# Reading the interface between a minibinder and a NIPSNAP protein

The surface this binder covers combines part of a β-sheet, the helices beside it and a proline-containing loop, mixing aromatic and aliphatic side chains with charged ones. It belongs to a NIPSNAP domain-containing protein from Bacilli, and the binder is a helical miniprotein of 70 residues. All structures and binding outcomes here are computed, not measured.

Target sequence: MEVRLTKYRIKEGKSKRVDEWMDMLNENMDKVLIILKNENLYVETMFREKSSDGEFLYWYAIKGREVEVELTEEETNNKNEIIKKHMEFWEECIVPEEQPVINTEVVMIPKNIQEKMN

Starting binder: MFQLQRDIHDLIARSGQKDLFPLFSEFIRSLLKKAKENPGSAKYIFDEPFKEFYQTVKEIIAEEEKKKQQ

Predicted structure:
Amino acid sequence: MEVRLTKYRIKEGKSKRVDEWMDMLNENMDKVLIILKNENLYVETMFREKSSDGEFLYWYAIKGREVEVELTEEETNNKNEIIKKHMEFWEECIVPEEQPVINTEVVMIPKNIQEKMN
Amino acid sequence: MFQLQRDIHDLIARSGQKDLFPLFSEFIRSLLKKAKENPGSAKYIFDEPFKEFYQTVKEIIAEEEKKKQQ
């Protein structure tokens, strides 16, 4: 199990496009969850911050070990549709050149919950 | 969501080889072009190509590190 936080700068003038990006994910949550299943992600949360230094998107994830996942043809098409849109928004909205990983210091998950995350 | 994309980005960032970011962006754009041109036939267009690209980036970084040690 890996817990990761990454921070990305949003390109100047792209705040409304990021709104559309987040709306796309929220409106397609059933398809988004297929992607998480395919990647063995247990939790993924995005946070946005606007400050004097810029606008940022934070990506918090709890990921299990790599596993082989079998998807139906319909599930595969649905996840690929969302991945395509996600990558288009990413390329339009995110500044690529920063050090995105924030150090994980302590992970506090009750044992009975952690066991469900293998 | 699509953790492999962020893993590749993080690998490039940690290596300090900033010139790999344009290469990664070009790779992504080429896949998006393929997906647009072949919507029904490219069922796994993002999984395997991204895994292959990740391995390629690891190899490039390793070769550059060898050159720096010489």

Each mutant is built on the running best, initially the starting binder, and compared with it. Swaps are always in the binder, and they are kept only when the mutant becomes the running best.

## The N-terminus and the sheet

Binder R6 lies against target Y8 and W59 and forms a salt bridge with target E44. What does R6Y do?

Prediction: The swap is neutral in the model. Y6 packs against target W59 and W90, so aromatic contact may make up for the missing salt bridge.

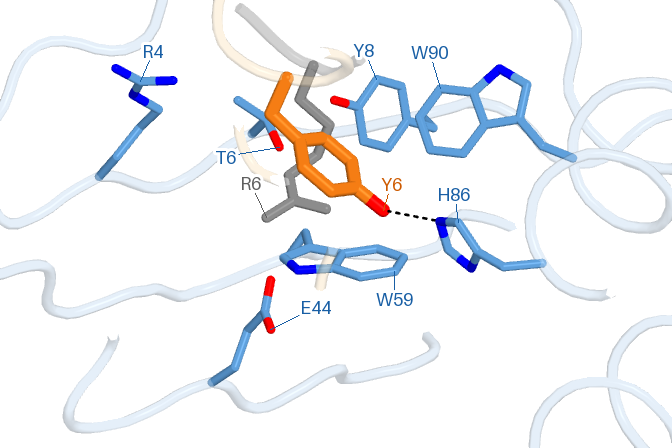
R6Y near target Y8, E44, W59 and W90, with the old side chain gray, the new one orange and target residues blue. In every panel, a dashed line is a polar contact in that particular model; the text follows the consensus of the predictions, so the two can differ.

Binder F2 touches target I83 and M87, and binder Q5 touches target M87 and W90. What if both change along with the arginine, in F2S/Q5F/R6Q?

Prediction: The modelled interface deteriorates. S2 keeps only a backbone hydrogen bond to target E39, while F5 retains target W90 and Q6 retains target W59. Lost packing and the lost salt bridge could both contribute.

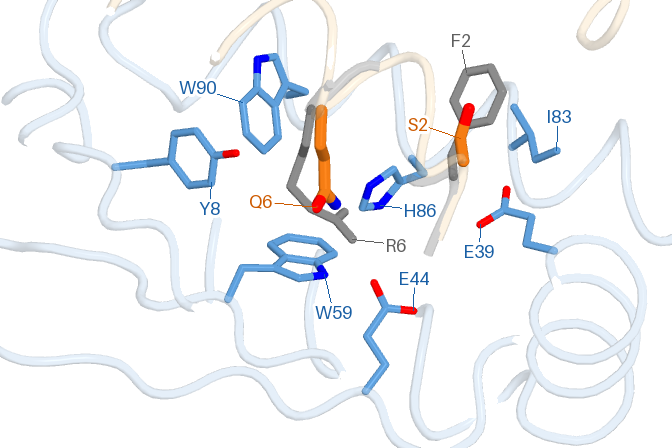
R6Q and F2S among target E39, E44, W59 and I83.

## Along the target's helices

Binder F50, in the third helix, only grazes target M87. Does F50Q matter?

Prediction: It is expected to reduce affinity. Q50 makes the same marginal contact, so its own contacts do not explain the result. The phenylalanine may support the binder's fold.

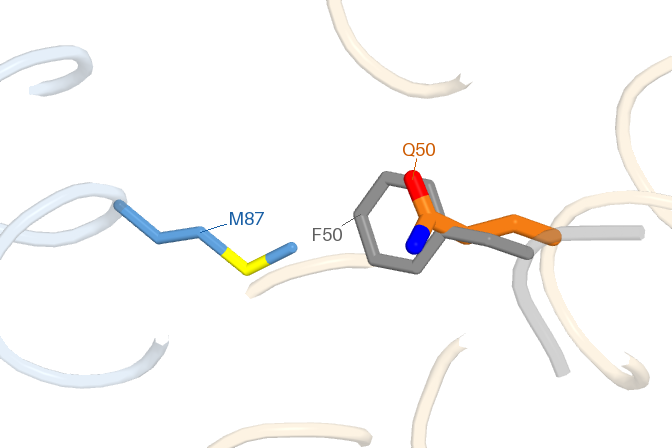
F50Q beside target M87.

Binder F2 rests on target I83 and M87, binder I28 on target M87 and E91, and binder A35 on target K84. How does the bulkier F2W/I28M/A35V fare?

Prediction: The modelled interaction gets weaker. M28 and V35 keep the same partners, but W2 takes over target I35, E44 and H86 from binder M1, which moves to target I83 and M87. This exchange may be a poorer fit, though no swap is tested alone.

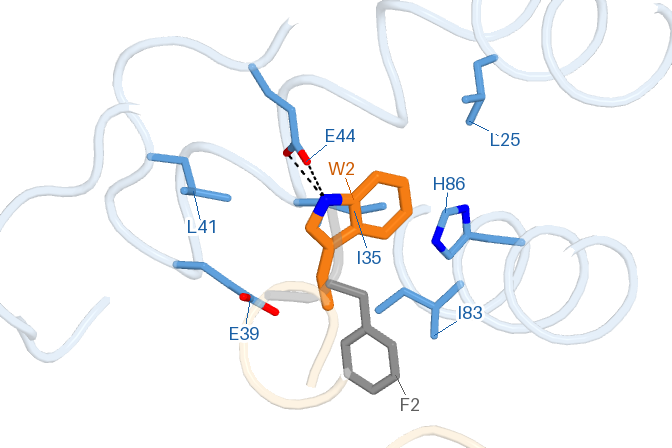
F2W near target I35, E44, I83 and H86.

Binder H9 sits among target Y8, W90, P96 and P100, hydrogen-bonding to the P96 backbone. Binder L32 covers target K84, M87 and E88, and binder K43 pairs with target E73. What follows from H9I/L32Y/K43L?

Prediction: The combination is predicted to be strongly deleterious. The binder can no longer be placed reliably, so there are no new contacts to interpret and no single swap to blame.

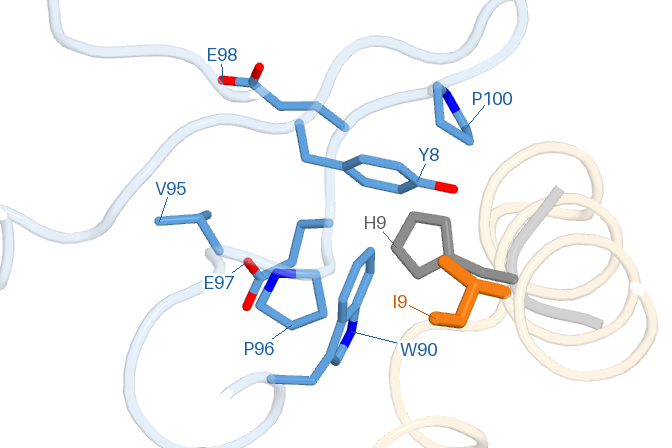
H9I with target Y8, W90, P96 and P100.

Binder Q3 contacts target E39 and K63, binder F21 meets target P96 and E97, and binder F46 lies on target N80, I83 and K84. What about Q3H/F21L/F46W?

Prediction: The modelled interface improves, and this mutant becomes the running best. H3 keeps the same partners, L21 loses target P96, and W46 adds a hydrogen bond to target N80 and packing with target M87. The larger indole is a plausible contributor, but the swaps arrive together.

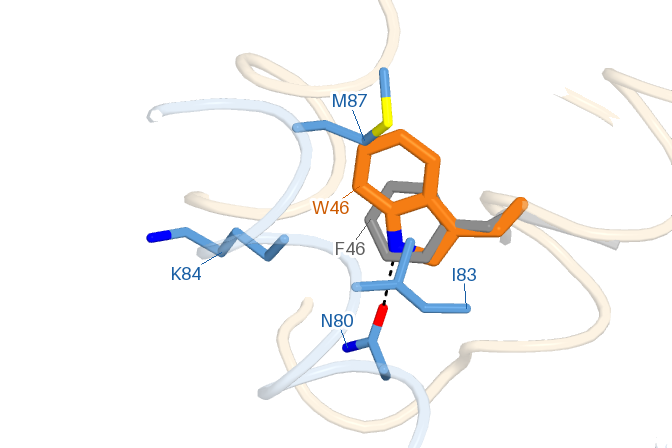
F46W against target N80, I83, K84 and M87.

Binder M1 now nestles among target I35, L36, I82 and H86, while binder K36 and S41 only brush target K84 and N80, respectively. How does M1K/K36Y/S41K compare?

Prediction: It is predicted to bind far more weakly, and no dependable bound arrangement emerges. Putting a charge in the methionine's largely hydrophobic pocket is a likely cost, although the other swaps may contribute.

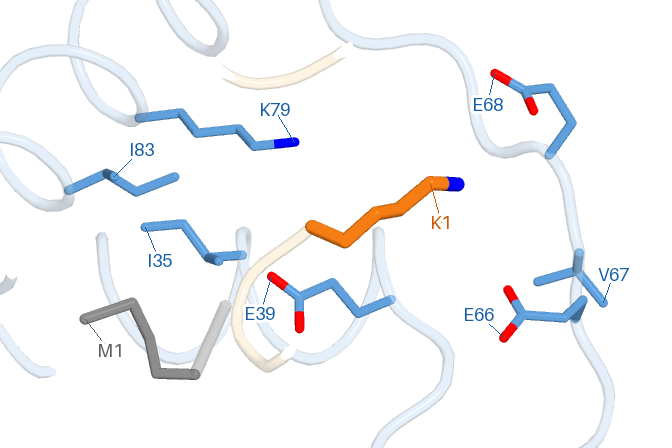
M1K, laid onto the earlier design's pose, near target I35, E39 and I83.

## The proline loop and the neighboring sheet

Binder L21 touches target E97. What happens when L21F restores the starting residue?

Prediction: The swap is expected to enhance affinity. F21 reaches target P96 as well as E97, probably because a flat aromatic ring sits well against proline. The running best is now the starting binder with Q3H/F46W.

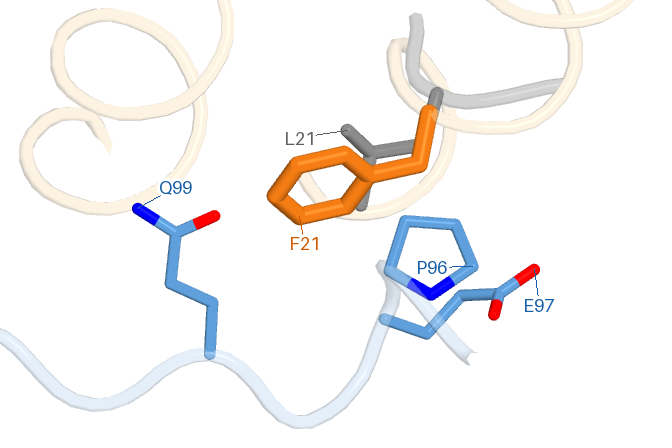
L21F beside target P96, E97 and Q99.

In this running best, binder R6 lies against target T6 and the like-charged R4. Binder I28 contacts target M87 and E91, and binder I45 skims target N80. What does R6A/I28V/I45L bring?

Prediction: The modelled interface deteriorates sharply. A6 hardly reaches the sheet, V28 keeps the same partners, and L45 has no consistent contact. Any relief from charge repulsion seems outweighed, perhaps by the loss of side-chain bulk.

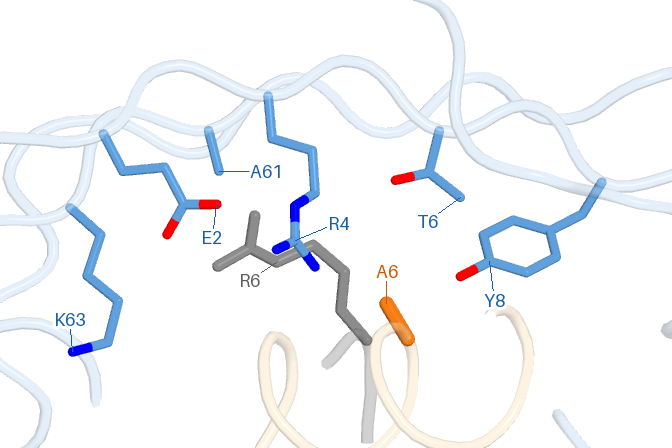
R6A near target R4, T6 and Y8.

Binder H3 hydrogen-bonds to target E39 and E66. Binder Q5 bonds to target H86 and touches target M87 and W90, while binder A42 meets target K79 and N80. Where does H3Q/Q5L/A42T lead?

Prediction: The modelled interaction is about unchanged. Q3 and L5 give up those side-chain hydrogen bonds, while T42 gains a backbone bond to target N80. The lost bonds may be worth little, or the changes may offset one another.

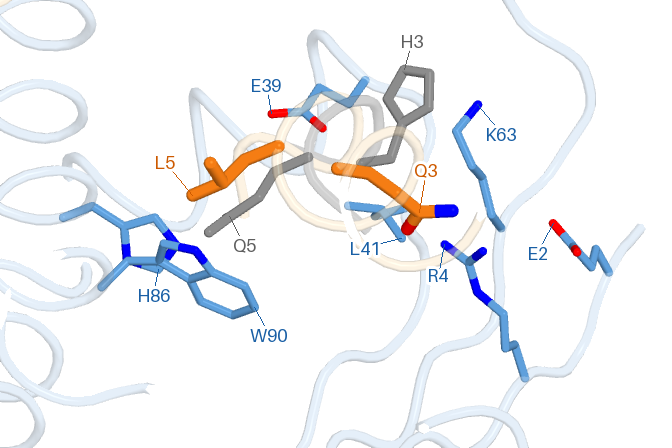
H3Q and Q5L with target E39, K63, H86 and W90.

## The binder's second helix

Binder L32 lies across target K84, M87 and E88. What is the effect of L32D?

Prediction: It is expected to reduce affinity greatly, and the model finds no convincing placement. Aspartate probably suffers from bringing a charge to a site of nonpolar packing, close to acidic target E88.

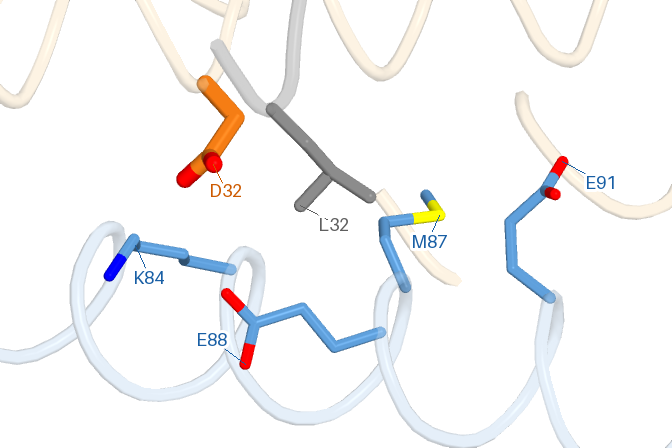
L32D with target K84, M87, E88 and E91.

What if the same leucine gives way to a small, uncharged residue, in L32A?

Prediction: This mutant is predicted to bind more weakly. A32 retains only a glancing contact with target K84. Together, the two swaps suggest that removing hydrophobic bulk is costly here and that adding negative charge costs more.

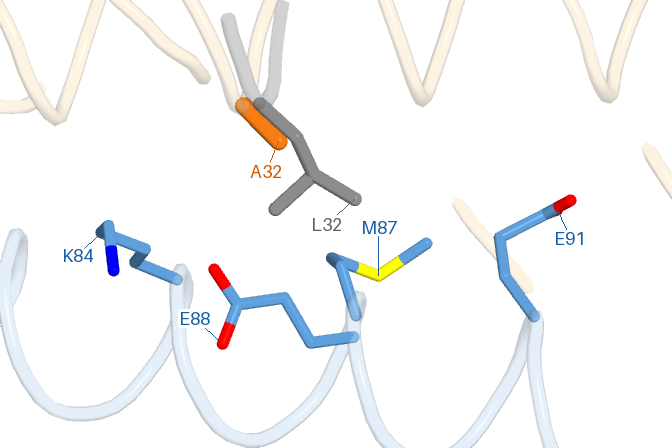
L32A facing target K84, M87 and E88.

## The binder's connecting loop and helical faces

Binder H3 contacts target E39, K63 and E66, whereas binder Y44 has no lasting partner on the target. How does H3Q/Y44D turn out?

Prediction: The modelled interaction gets stronger, making the starting binder with Y44D/F46W the running best. Q3 keeps just its backbone bond to target E39. D44 forms a salt bridge with target K79, and the surrounding binder loop gains backbone bonds to target N77 and N80. The new charge pair is a plausible cause, although Y44D is not tested alone.

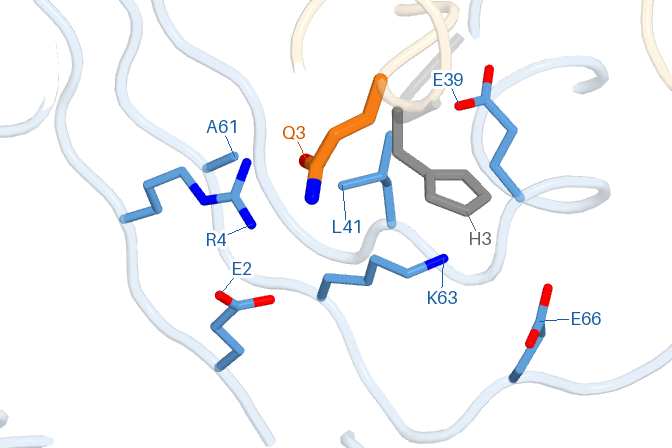
H3Q near target E39, K63 and E66.

Binder R6 now touches target Y8, W59 and W90 and pairs with target E44. What does R6Y do in this setting?

Prediction: Here it is predicted to be deleterious. Y6 packs against and hydrogen-bonds to target W59 but loses the other partners. The same swap is neutral in the starting binder, where Y6 also reaches target W90, so its cost seems to depend on context.

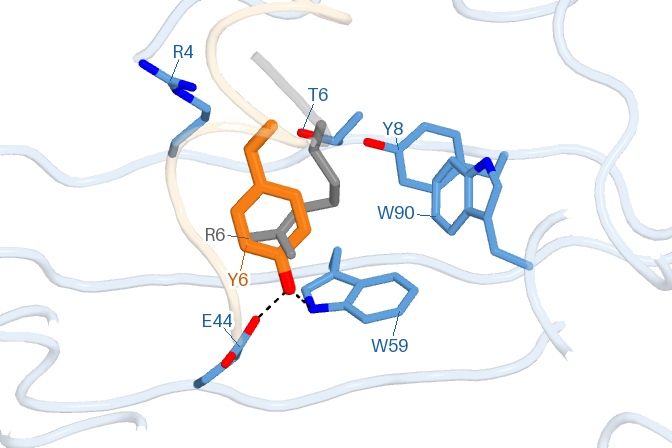
R6Y among target Y8, E44, W59 and W90.

Binder A42 touches target E73 and makes a backbone hydrogen bond to target N77. Does adding a hydroxyl with A42S change anything?

Prediction: Expected affinity stays about level. S42 still meets target E73 but lacks the bond to target N77, which suggests that this bond is dispensable.

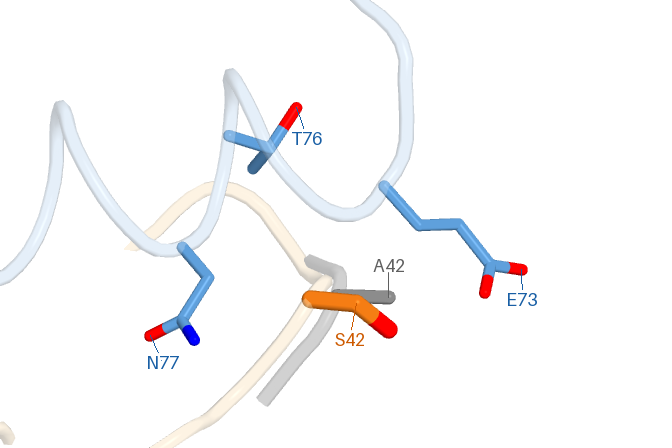
A42S beside target E73, T76 and N77.

Binder Q5 leans on target M87 and W90, binder F21 covers target P96 and E97, and binder K36 scarcely reaches target K84. What comes of Q5L/F21V/K36A?

Prediction: The modelled interaction gets much weaker. All three positions keep their partners, so those contacts do not explain the drop. Valine may cover the proline less well than phenylalanine, but contacts also shift along the binder's connecting loop.

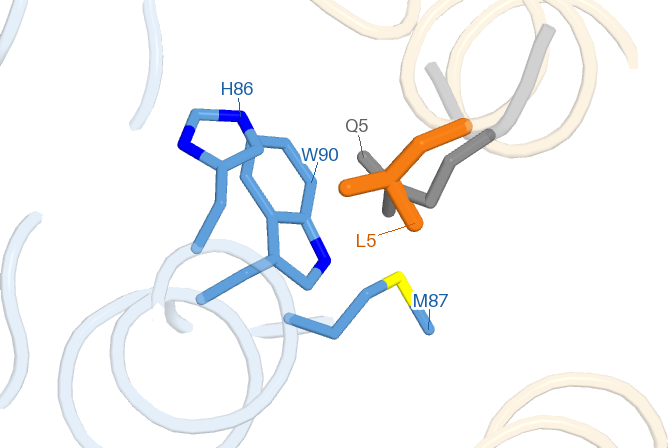
Q5L near target H86, M87 and W90.

Binder A35 sits against target K84, and binder D47 forms a salt bridge with target K79. How does A35D/D47L perform?

Prediction: The pair is predicted to be highly deleterious. D35 gains a salt bridge with target K84, but L47 makes no stable contact, and the binder's loop loses backbone bonds to target N77 and N80. One charge pair apparently cannot stand in for another, though either swap could be responsible.

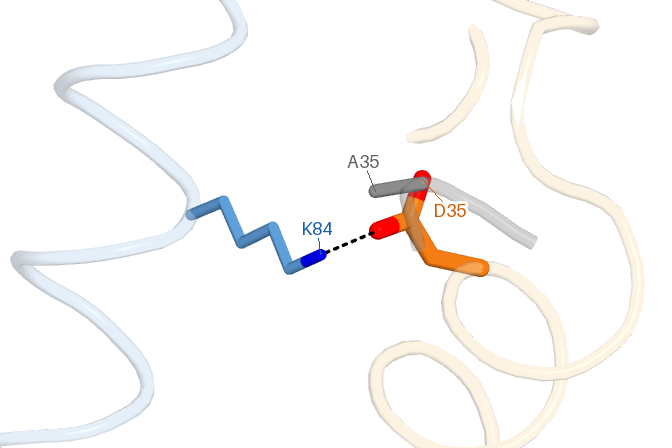
A35D beside target K84.

Binder R6 spans target Y8, W59 and W90 while pairing with target E44. What about R6H?

Prediction: The modelled interface deteriorates. H6 touches all three aromatic residues and hydrogen-bonds to target Y8 and W59, but the salt bridge is gone. Arginine's reach and charge appear useful in this background.

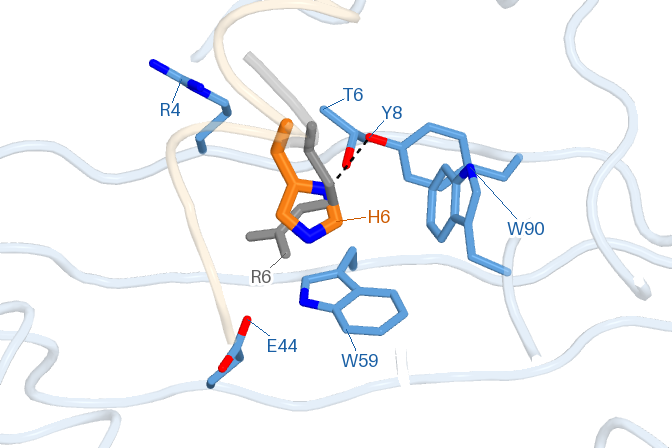
R6H among target Y8, E44, W59 and W90.

Binder F2 contacts target I83 and M87, and binder W46 lies along target N80, I83, K84 and M87. What happens when both shrink, in F2A/W46F?

Prediction: The pair is predicted to be neutral. A2 keeps only its backbone bond to target E39, and F46 loses target M87 and the hydrogen bond to target N80. The contacts do not explain this tolerance, which cautions against treating either larger ring as essential.

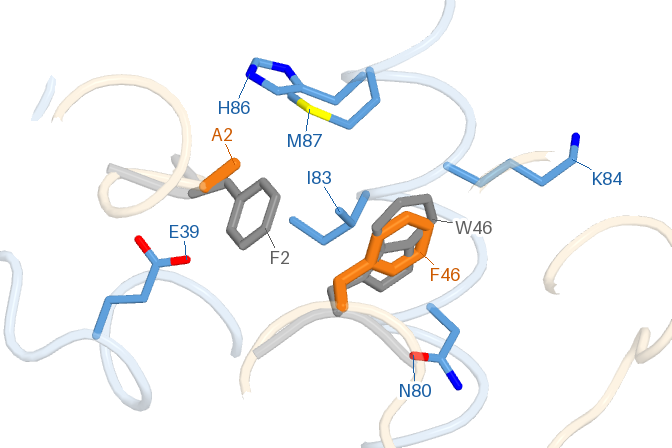
W46F and F2A with target E39, N80, I83 and M87.

## The whole interface

The best design overall carries Y44D/F46W. It is predicted to bind far more tightly than the starting binder, and its interface is modelled with confidence.

Final binder: MFQLQRDIHDLIARSGQKDLFPLFSEFIRSLLKKAKENPGSAKDIWDEPFKEFYQTVKEIIAEEEKKKQQ

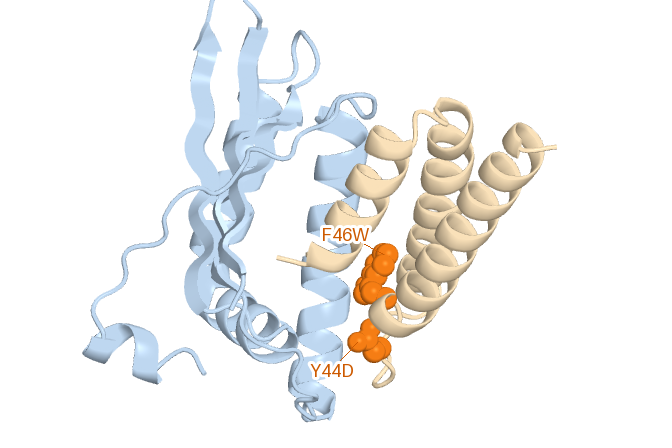
The final complex, with the target pale blue, the binder pale orange and the Y44D/F46W side chains as orange spheres.

The predictions favor a binder that covers the target's helices, sheet and proline loop together. The clearest evidence comes from single swaps. Binder position 32 calls for a substantial hydrophobic side chain, such as leucine, against target K84, M87 and E88. Position 21 does better with phenylalanine than leucine beside target P96. At position 6, no tested replacement beats arginine, which can both lie on the target's aromatic residues and reach target E44. Phenylalanine is also preferred to glutamine at position 50, possibly for the binder's own stability.

Combined swaps give more tentative support to binder M1 in the pocket around target I35 and I82, binder H9 beside target P96, and acidic binder residues at 44 and 47 facing target K79. Binder position 46 accommodates an aromatic ring, with no isolated evidence that it must be tryptophan. Position 3 accepts glutamine or histidine, and position 42 alanine or serine.

The predictions argue against shrinking binder L32 or making it acidic and, less certainly, against a charge at position 1 or trading the aspartate at 47 for one at 35. A new hydrogen bond or salt bridge has to be weighed against the packing and pairing it displaces.